Scientist: The target is the ribonuclease VapC from Alphaproteobacteria.

Target sequence: MTSVVFDASAVLALVRDEPGADKVAPHVGRAAISAVNLQEVVKELLLSGLDEPTTRELLDELRLDVRAHDVAAAYAAAALHAQTRQYGRGLGDRSCLALAMQLGVPALTADREWKKVRVKNLKLEHIR

Starting minibinder: MKKERRKLLLEIIRALIAFFAATSDSESEEERADRYKKQKKKAKSMSIEELKEYLKELKEELK

Colleague: All the structures and binding effects we discuss are computed, not measured.

Scientist: What does A22M do? The binder's Ala22, in helix 1, only grazes the target's Arg63.

Colleague: It is predicted to be neutral. Methionine finds no steady partner, and the binder's Ala21 and Ser24 slip off the target's Leu62 and Gly29, respectively. The longer side chain seems to add nothing, so we keep the starting design.

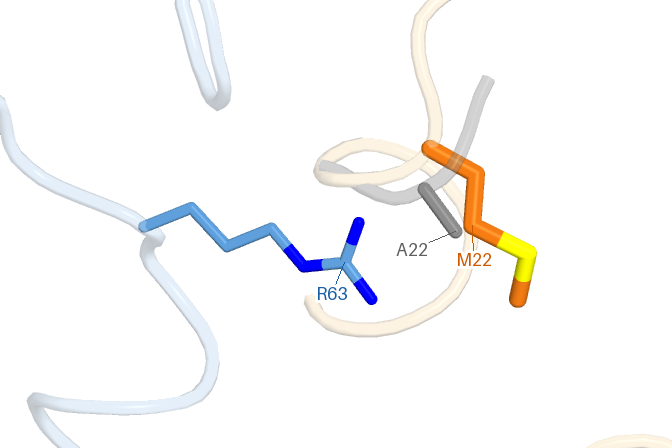
A22M near the target's Arg63, with the old side chain in gray, the new one in orange and target residues in blue. Only one of the repeated predictions is pictured each time, with dashes for its possible hydrogen bonds; the text follows the consensus of the predictions, so the two can differ.

Scientist: What about F20W with A21G? In the same helix, Phe20 brushes the target's Ala25 and Val28, while Ala21 rests against its Leu62 and Arg63.

Colleague: That design is predicted to bind far worse, with no reliable placement on the target. Tryptophan may be too bulky, and glycine both removes a packing methyl group and tends to loosen helices. Either could be responsible.

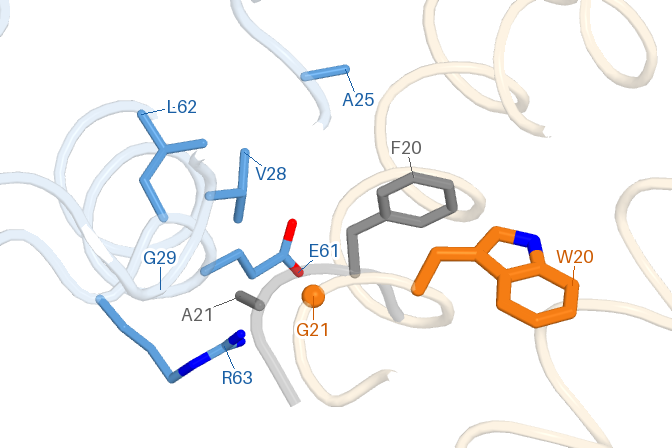
F20W and A21G with the target's Ala25, Val28, Gly29, Glu61, Leu62 and Arg63.

Scientist: And I17E? Ile17 reaches from helix 1 to the target's Leu14, Val28 and Leu62.

Colleague: A large predicted loss, and the binding position becomes uncertain. Those target residues form a hydrophobic patch, where a glutamate would probably give up its water without finding a compensating charge.

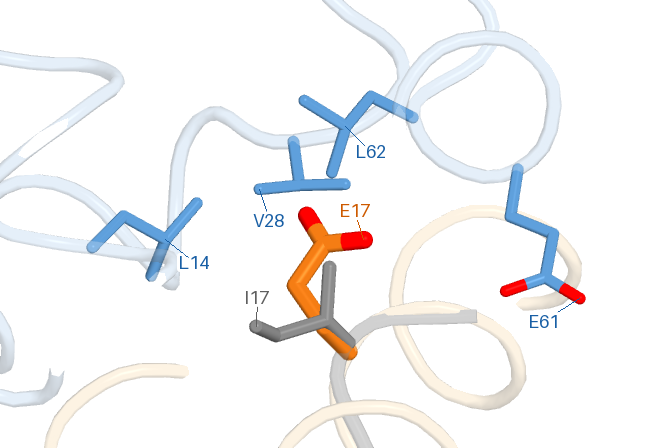
I17E laid onto the earlier design's pose, with the target's Leu14, Val28, Glu61 and Leu62.

Scientist: Suppose we combine I13H and K40Y. The binder's Ile13 lies against the target's Asp17. Lys40, in helix 2, also touches Asp17 and forms salt bridges with it and the target's Asp22.

Colleague: The pair comes out far behind in the prediction, without a dependable pose. Tyrosine cannot replace lysine's positive charge, and histidine may fit poorly in isoleucine's place, but this design cannot separate the effects.

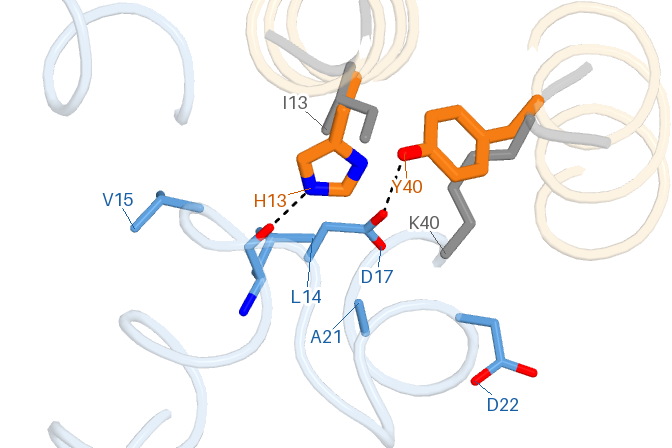
I13H and K40Y with the target's Leu14, Val15, Asp17, Ala21 and Asp22.

Scientist: How does R14Y fare? The binder's Arg14 leans on the target's Glu57 and Leu58, and makes salt bridges with Glu57 and Glu61.

Colleague: It is predicted to be deleterious. Tyrosine packs against the target's Val15 and Leu58, but the salt bridges are gone. Elsewhere, the binder's Phe20 settles onto the target's Ala25 and Val28, while its Ser24 leaves Gly29. The added packing apparently cannot make up for losing a positive charge beside the glutamates.

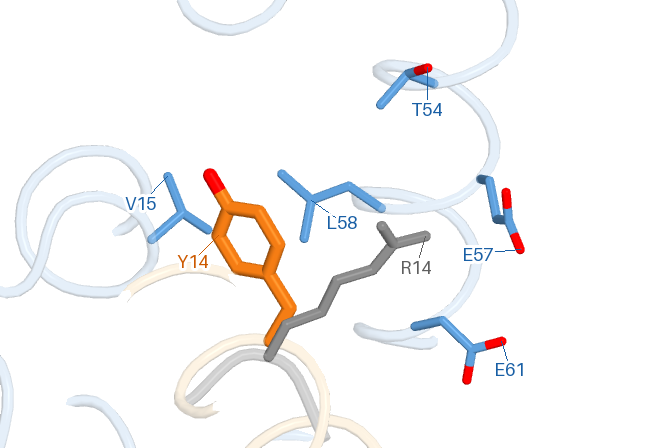
R14Y with the target's Val15, Thr54, Glu57, Leu58 and Glu61.

Scientist: Take K40L alone, changing the lysine that pairs with the target's Asp17 and Asp22.

Colleague: Predicted binding is much worse, and no convincing complex emerges. Leucine can mimic the greasy stem of lysine but not its charged tip, which likely leaves those aspartates without a key partner.

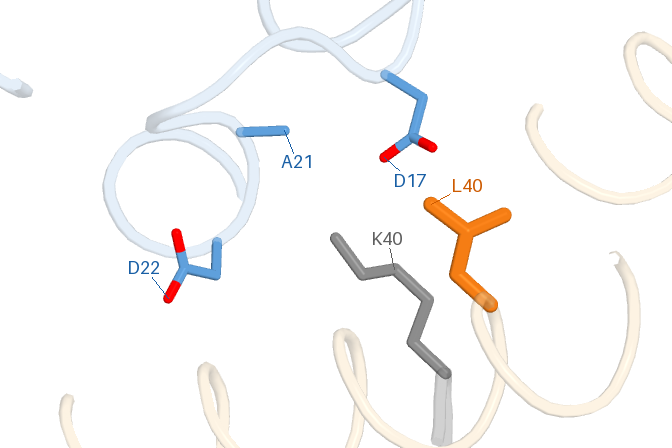
K40L with the target's Asp17, Ala21 and Asp22.

Scientist: What happens with F20A? In the starting design, that phenylalanine makes only glancing contact with the target's Ala25 and Val28.

Colleague: It is predicted to be beneficial, and this design becomes the running best. Alanine touches the same residues just as lightly. The binder's Ala21 loses the target's Leu62, and its Glu27 loses a backbone hydrogen bond to Arg30, so the contacts don't explain the gain. Perhaps a small, helix-friendly residue fits more easily than the ring.

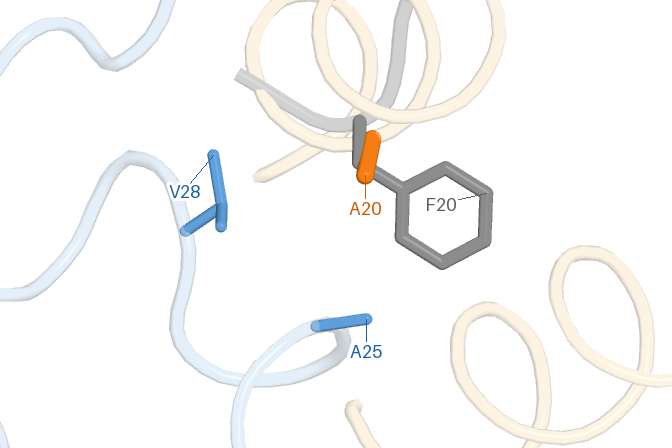
F20A with the target's Ala25 and Val28.

Scientist: With F20A in place, what about R14K and R32F? Arg14 pairs with the target's Glu57 and Glu61 and packs against Leu58 and Glu61. Arg32, in helix 2, lies on the target's Pro26 and hydrogen-bonds to the backbone of Pro26 and Val28, though it is near the like-charged Arg30.

Colleague: Together they give a large predicted loss, with no trustworthy pose. Phenylalanine's ring cannot donate those hydrogen bonds, and lysine keeps the charge but has less reach than arginine. Either or both may matter.

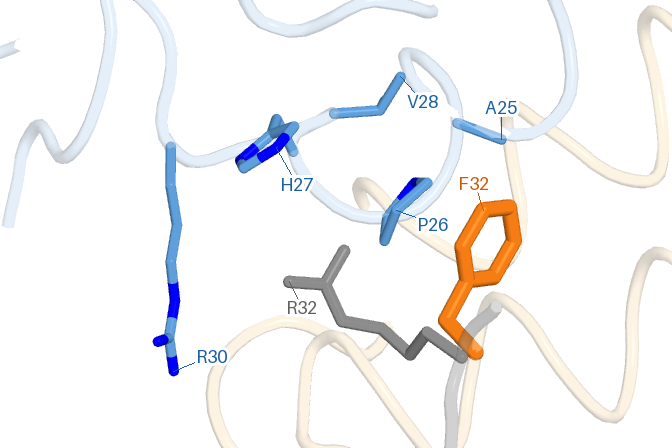
R32F laid onto the earlier design's pose, with the target's Ala25, Pro26, His27, Val28 and Arg30.

Scientist: And D25L with K37S? The binder's Asp25, in the loop between helices 1 and 2, skims the target's Arg30. Lys37, in helix 2, packs against the target's Asp22.

Colleague: This design is predicted to bind worse. Leucine reaches the target's Met1, while serine hardly meets Asp22. The binder's Arg14 also loses its salt bridge to Glu57, and its Arg6 loses a hydrogen bond to the backbone of the target's Arg16. Each mutation removes a charge near an opposite one, so both could contribute.

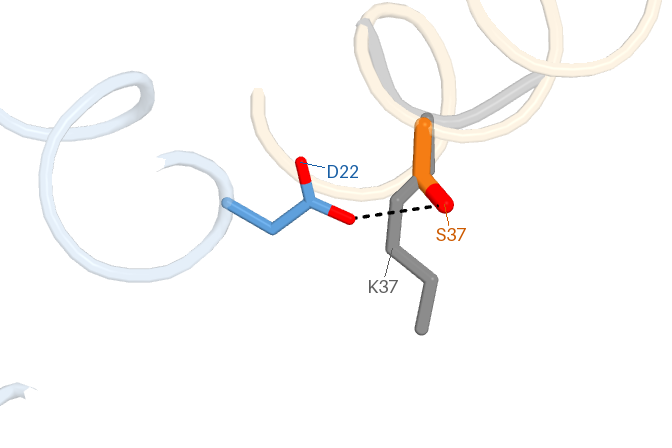
K37S with the target's Asp22.

Scientist: What does K40T do in place of the lysine bridging the target's Asp17 and Asp22?

Colleague: It falls far behind the running best in the prediction, and its placement is unresolved. Threonine is polar, but short and uncharged. Taken with the leucine and tyrosine designs, this suggests that the position needs a positive charge on a long side chain.

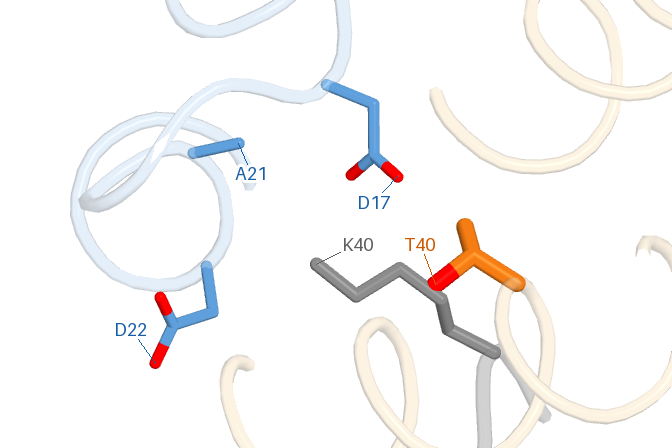
K40T with the target's Asp17, Ala21 and Asp22.

Scientist: How about I13D, at the isoleucine resting on the target's Asp17?

Colleague: That is predicted to be strongly deleterious, with no well-defined complex. Aspartate would put one negative charge beside another and remove hydrophobic bulk. The histidine design also fared badly, which fits a preference for nonpolar packing, although it changed the binder's Lys40 too.

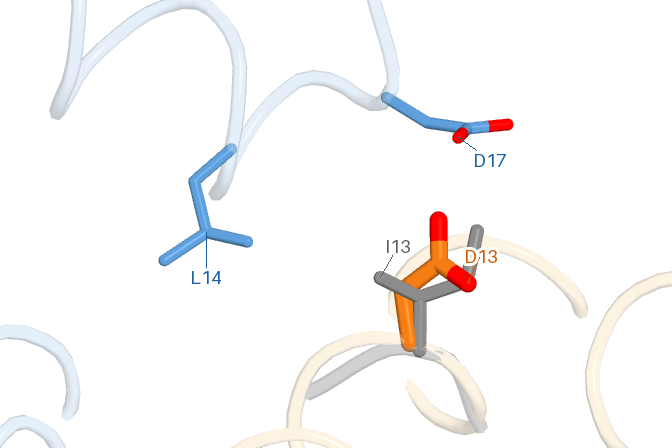
I13D laid onto the earlier design's pose, with the target's Leu14 and Asp17.

Scientist: Consider K37R with K44Y. Both are in helix 2, where Lys37 touches the target's Asp22 and Lys44 forms a salt bridge with its Asp17.

Colleague: The result is a predicted loss. Arginine scarcely reaches Asp22, and tyrosine packs against Asp17 with a hydrogen bond in place of the salt bridge. The binder's Arg32 gains contact with the target's Arg30, but its Ser24 lets go of Gly29 and Arg30, and its Glu29 loses a hydrogen bond to His27. Weaker charge pairing is a plausible cause, though neither mutation is isolated.

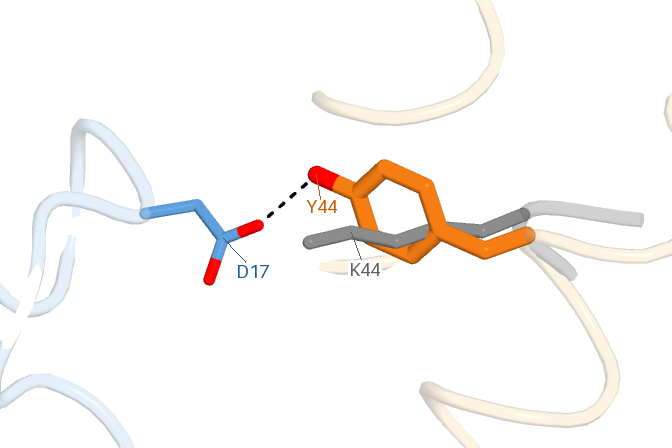
K44Y with the target's Asp17.

Scientist: What about S24A? This binder loop residue sits against the target's Gly29 and makes a backbone hydrogen bond to Arg30.

Colleague: It comes out ahead in the prediction and joins F20A in the running best. Alanine keeps both interactions, and the binder's Ala20 now packs against the target's Val28. The serine hydroxyl seems dispensable, and removing it may let this stretch sit more snugly.

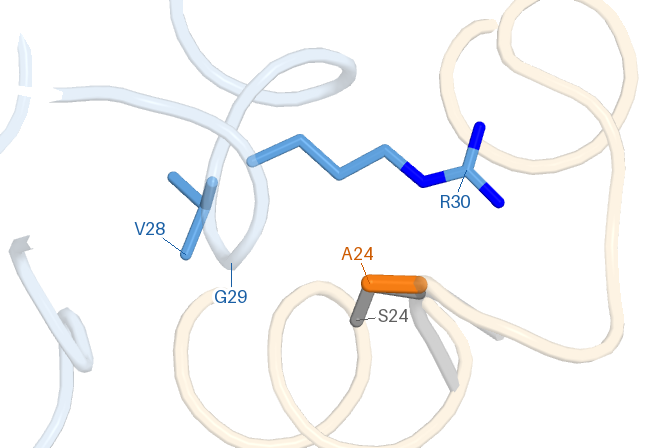
S24A with the target's Val28, Gly29 and Arg30.

Scientist: And M1S with E27L? In the running best, neither the binder's terminal Met1 nor its loop residue Glu27 has a lasting contact with the target.

Colleague: The design is predicted to bind better, so both mutations carry forward. Neither new residue holds on to the target, although the binder's Ile17 adds packing against the target's Val15. Any effect is presumably indirect, and we can't tell which mutation supplies it.

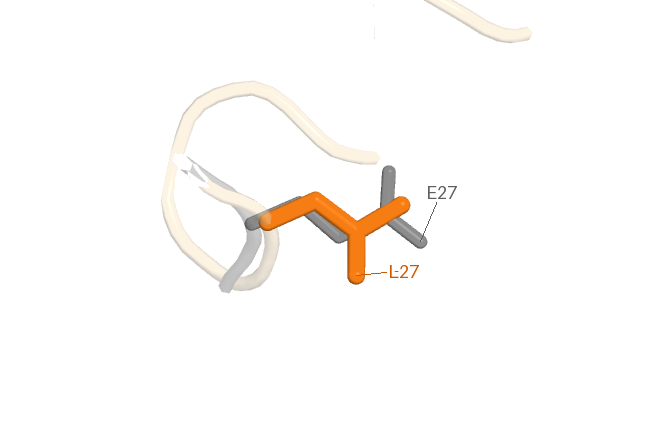
E27L, with no target residue close enough to be drawn.

Scientist: What if A21Y is paired with K37R? The binder's Ala21 now rests on the target's Arg63, and its Lys37 on Asp22.

Colleague: A large predicted loss. Tyrosine spreads over the target's Val28, Gly29 and Arg63, arginine forms a salt bridge with Asp22, and the binder's Leu10 and Tyr36 gain packing. However, the binder's Ile17 leaves the target's Val15, Ala24 leaves Gly29, and Arg32 loses its hydrogen bond to the Val28 backbone. The ring may wedge the binder out of position, but K37R could share the blame. New contacts need not mean a better fit.

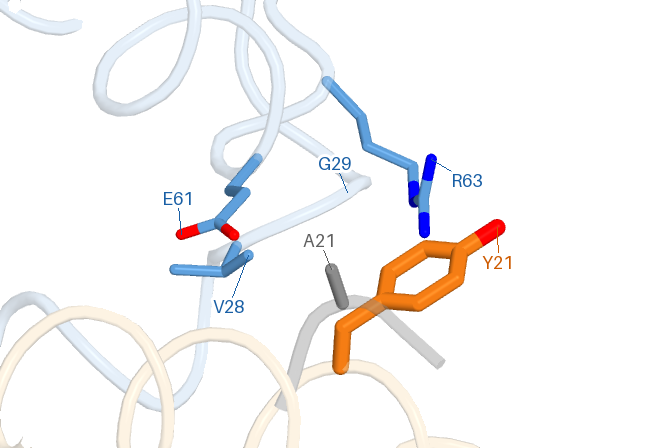
A21Y with the target's Val28, Gly29, Glu61 and Arg63.

Scientist: How do I48V and L51A fare? Ile48 and Leu51 are in the binder's helix 3, with no stable target contact.

Colleague: They are predicted to be neutral together, and the running best stands. The smaller residues don't engage the target either, which probably explains why trimming them matters little.

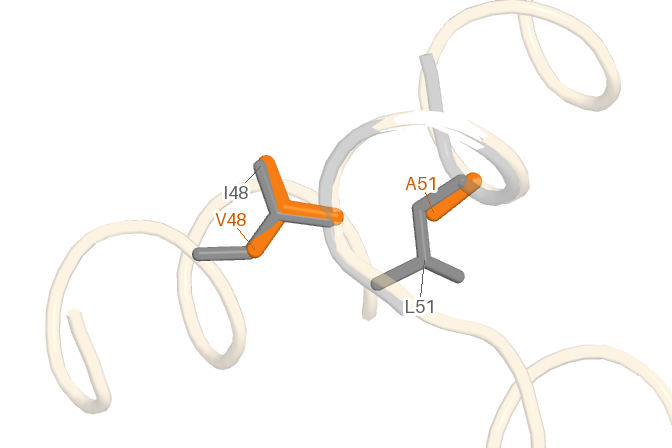
I48V and L51A, with no target residue close enough to be drawn.

Scientist: And S26T, at a binder loop serine with no regular partner on the target?

Colleague: Predicted binding is about the same, so it isn't kept. Threonine has no steady contact either, and the loop seems to tolerate its extra methyl group.

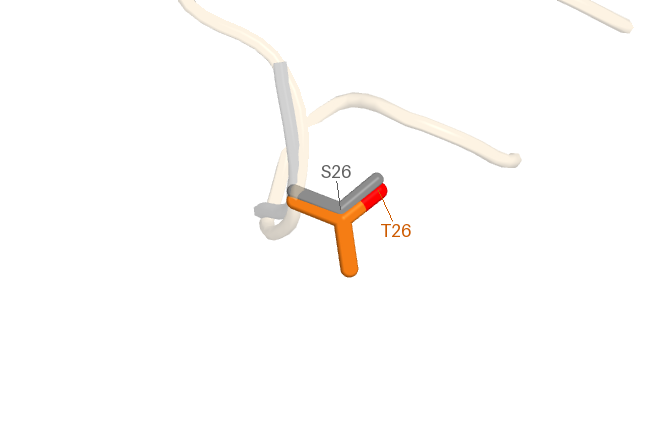
S26T, with no target residue close enough to be drawn.

Scientist: What does A22M do in the current running best? The binder's Ala22 still just grazes the target's Arg63.

Colleague: Again it comes out level in the prediction and is left aside. Methionine makes no persistent contact, suggesting that this position offers little to grip in either background.

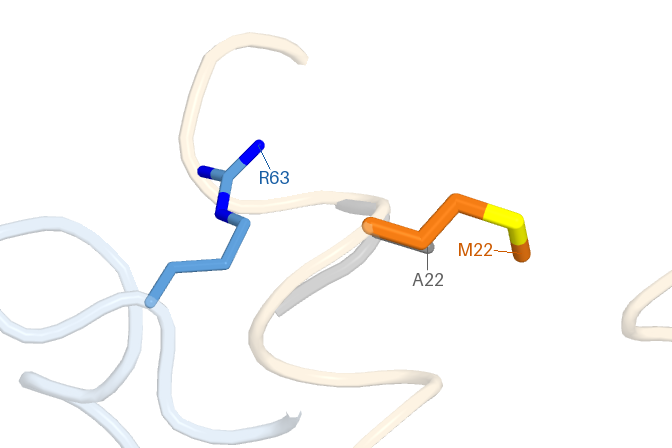
A22M with the target's Arg63.

Scientist: What about F19Y? Phe19 is in the binder's helix 1 and has no consistent target contact.

Colleague: There is no clear predicted gain or loss, and we keep phenylalanine. The added hydroxyl finds no steady partner on the target, which may be why. The binder's Ile17 and Ala20 lose their packing on the target's Val15 and Val28, respectively, so those particular contacts seem not to be decisive.

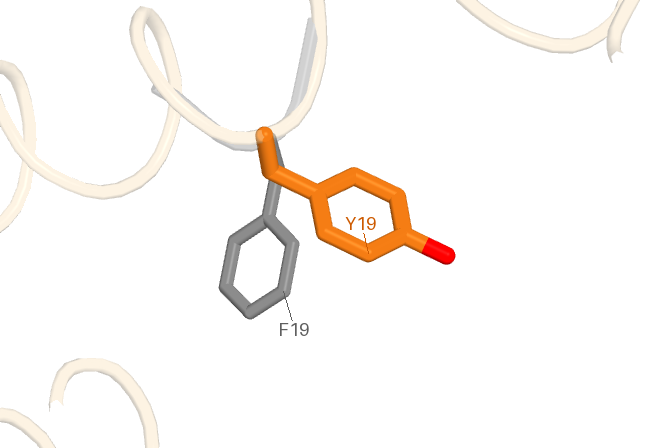
F19Y, with no target residue close enough to be drawn.

Scientist: Which design is best overall?

Colleague: The one carrying F20A, S24A, M1S and E27L. It is predicted to bind far better than the start, with a confidently modelled interface.

Final sequence: SKKERRKLLLEIIRALIAFAAATADSLSEEERADRYKKQKKKAKSMSIEELKEYLKELKEELK

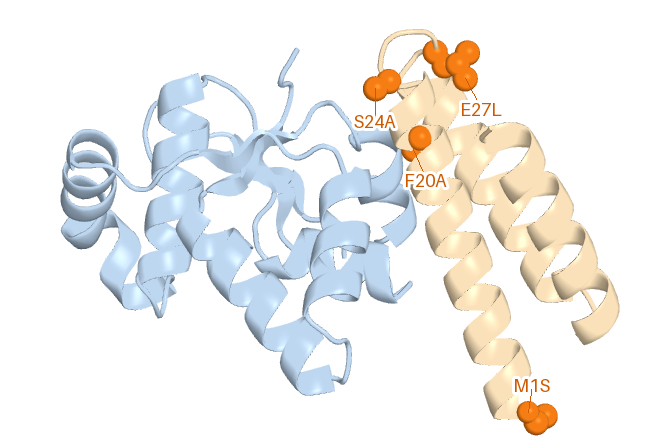
The whole final complex, with the target in pale blue, the binder in pale orange and the side chains that differ from the start as orange spheres.

Scientist: So what does this target want from a binder?

Colleague: The predictions favor a hydrophobic center flanked by positive charges. The binder's Ile17 covers the target's Leu14, Val15, Val28 and Leu62, with the nonpolar Ile13 alongside. On one side, the binder's Arg14 pairs with the target's Glu57 and Glu61. On the other, its Lys40 pairs with Asp17 and Asp22, supported by Lys44 and Lys37. The binder's Arg32 hydrogen-bonds to the backbone of the target's Pro26 and Val28, and its Tyr36 packs against Asp22 and Ala25. The roles of Arg32, Lys37 and Lys44 are less certain, since they only changed in combinations, and Tyr36 never changed.

Near the target's Val28 and Gly29, the predictions favor small side chains: alanine at binder positions 20 and 24, and probably 21. They argue against acidic residues at binder positions 13 and 17, against removing the positive charge at 14 or 40, and, more tentatively, against large rings at 20 and 21.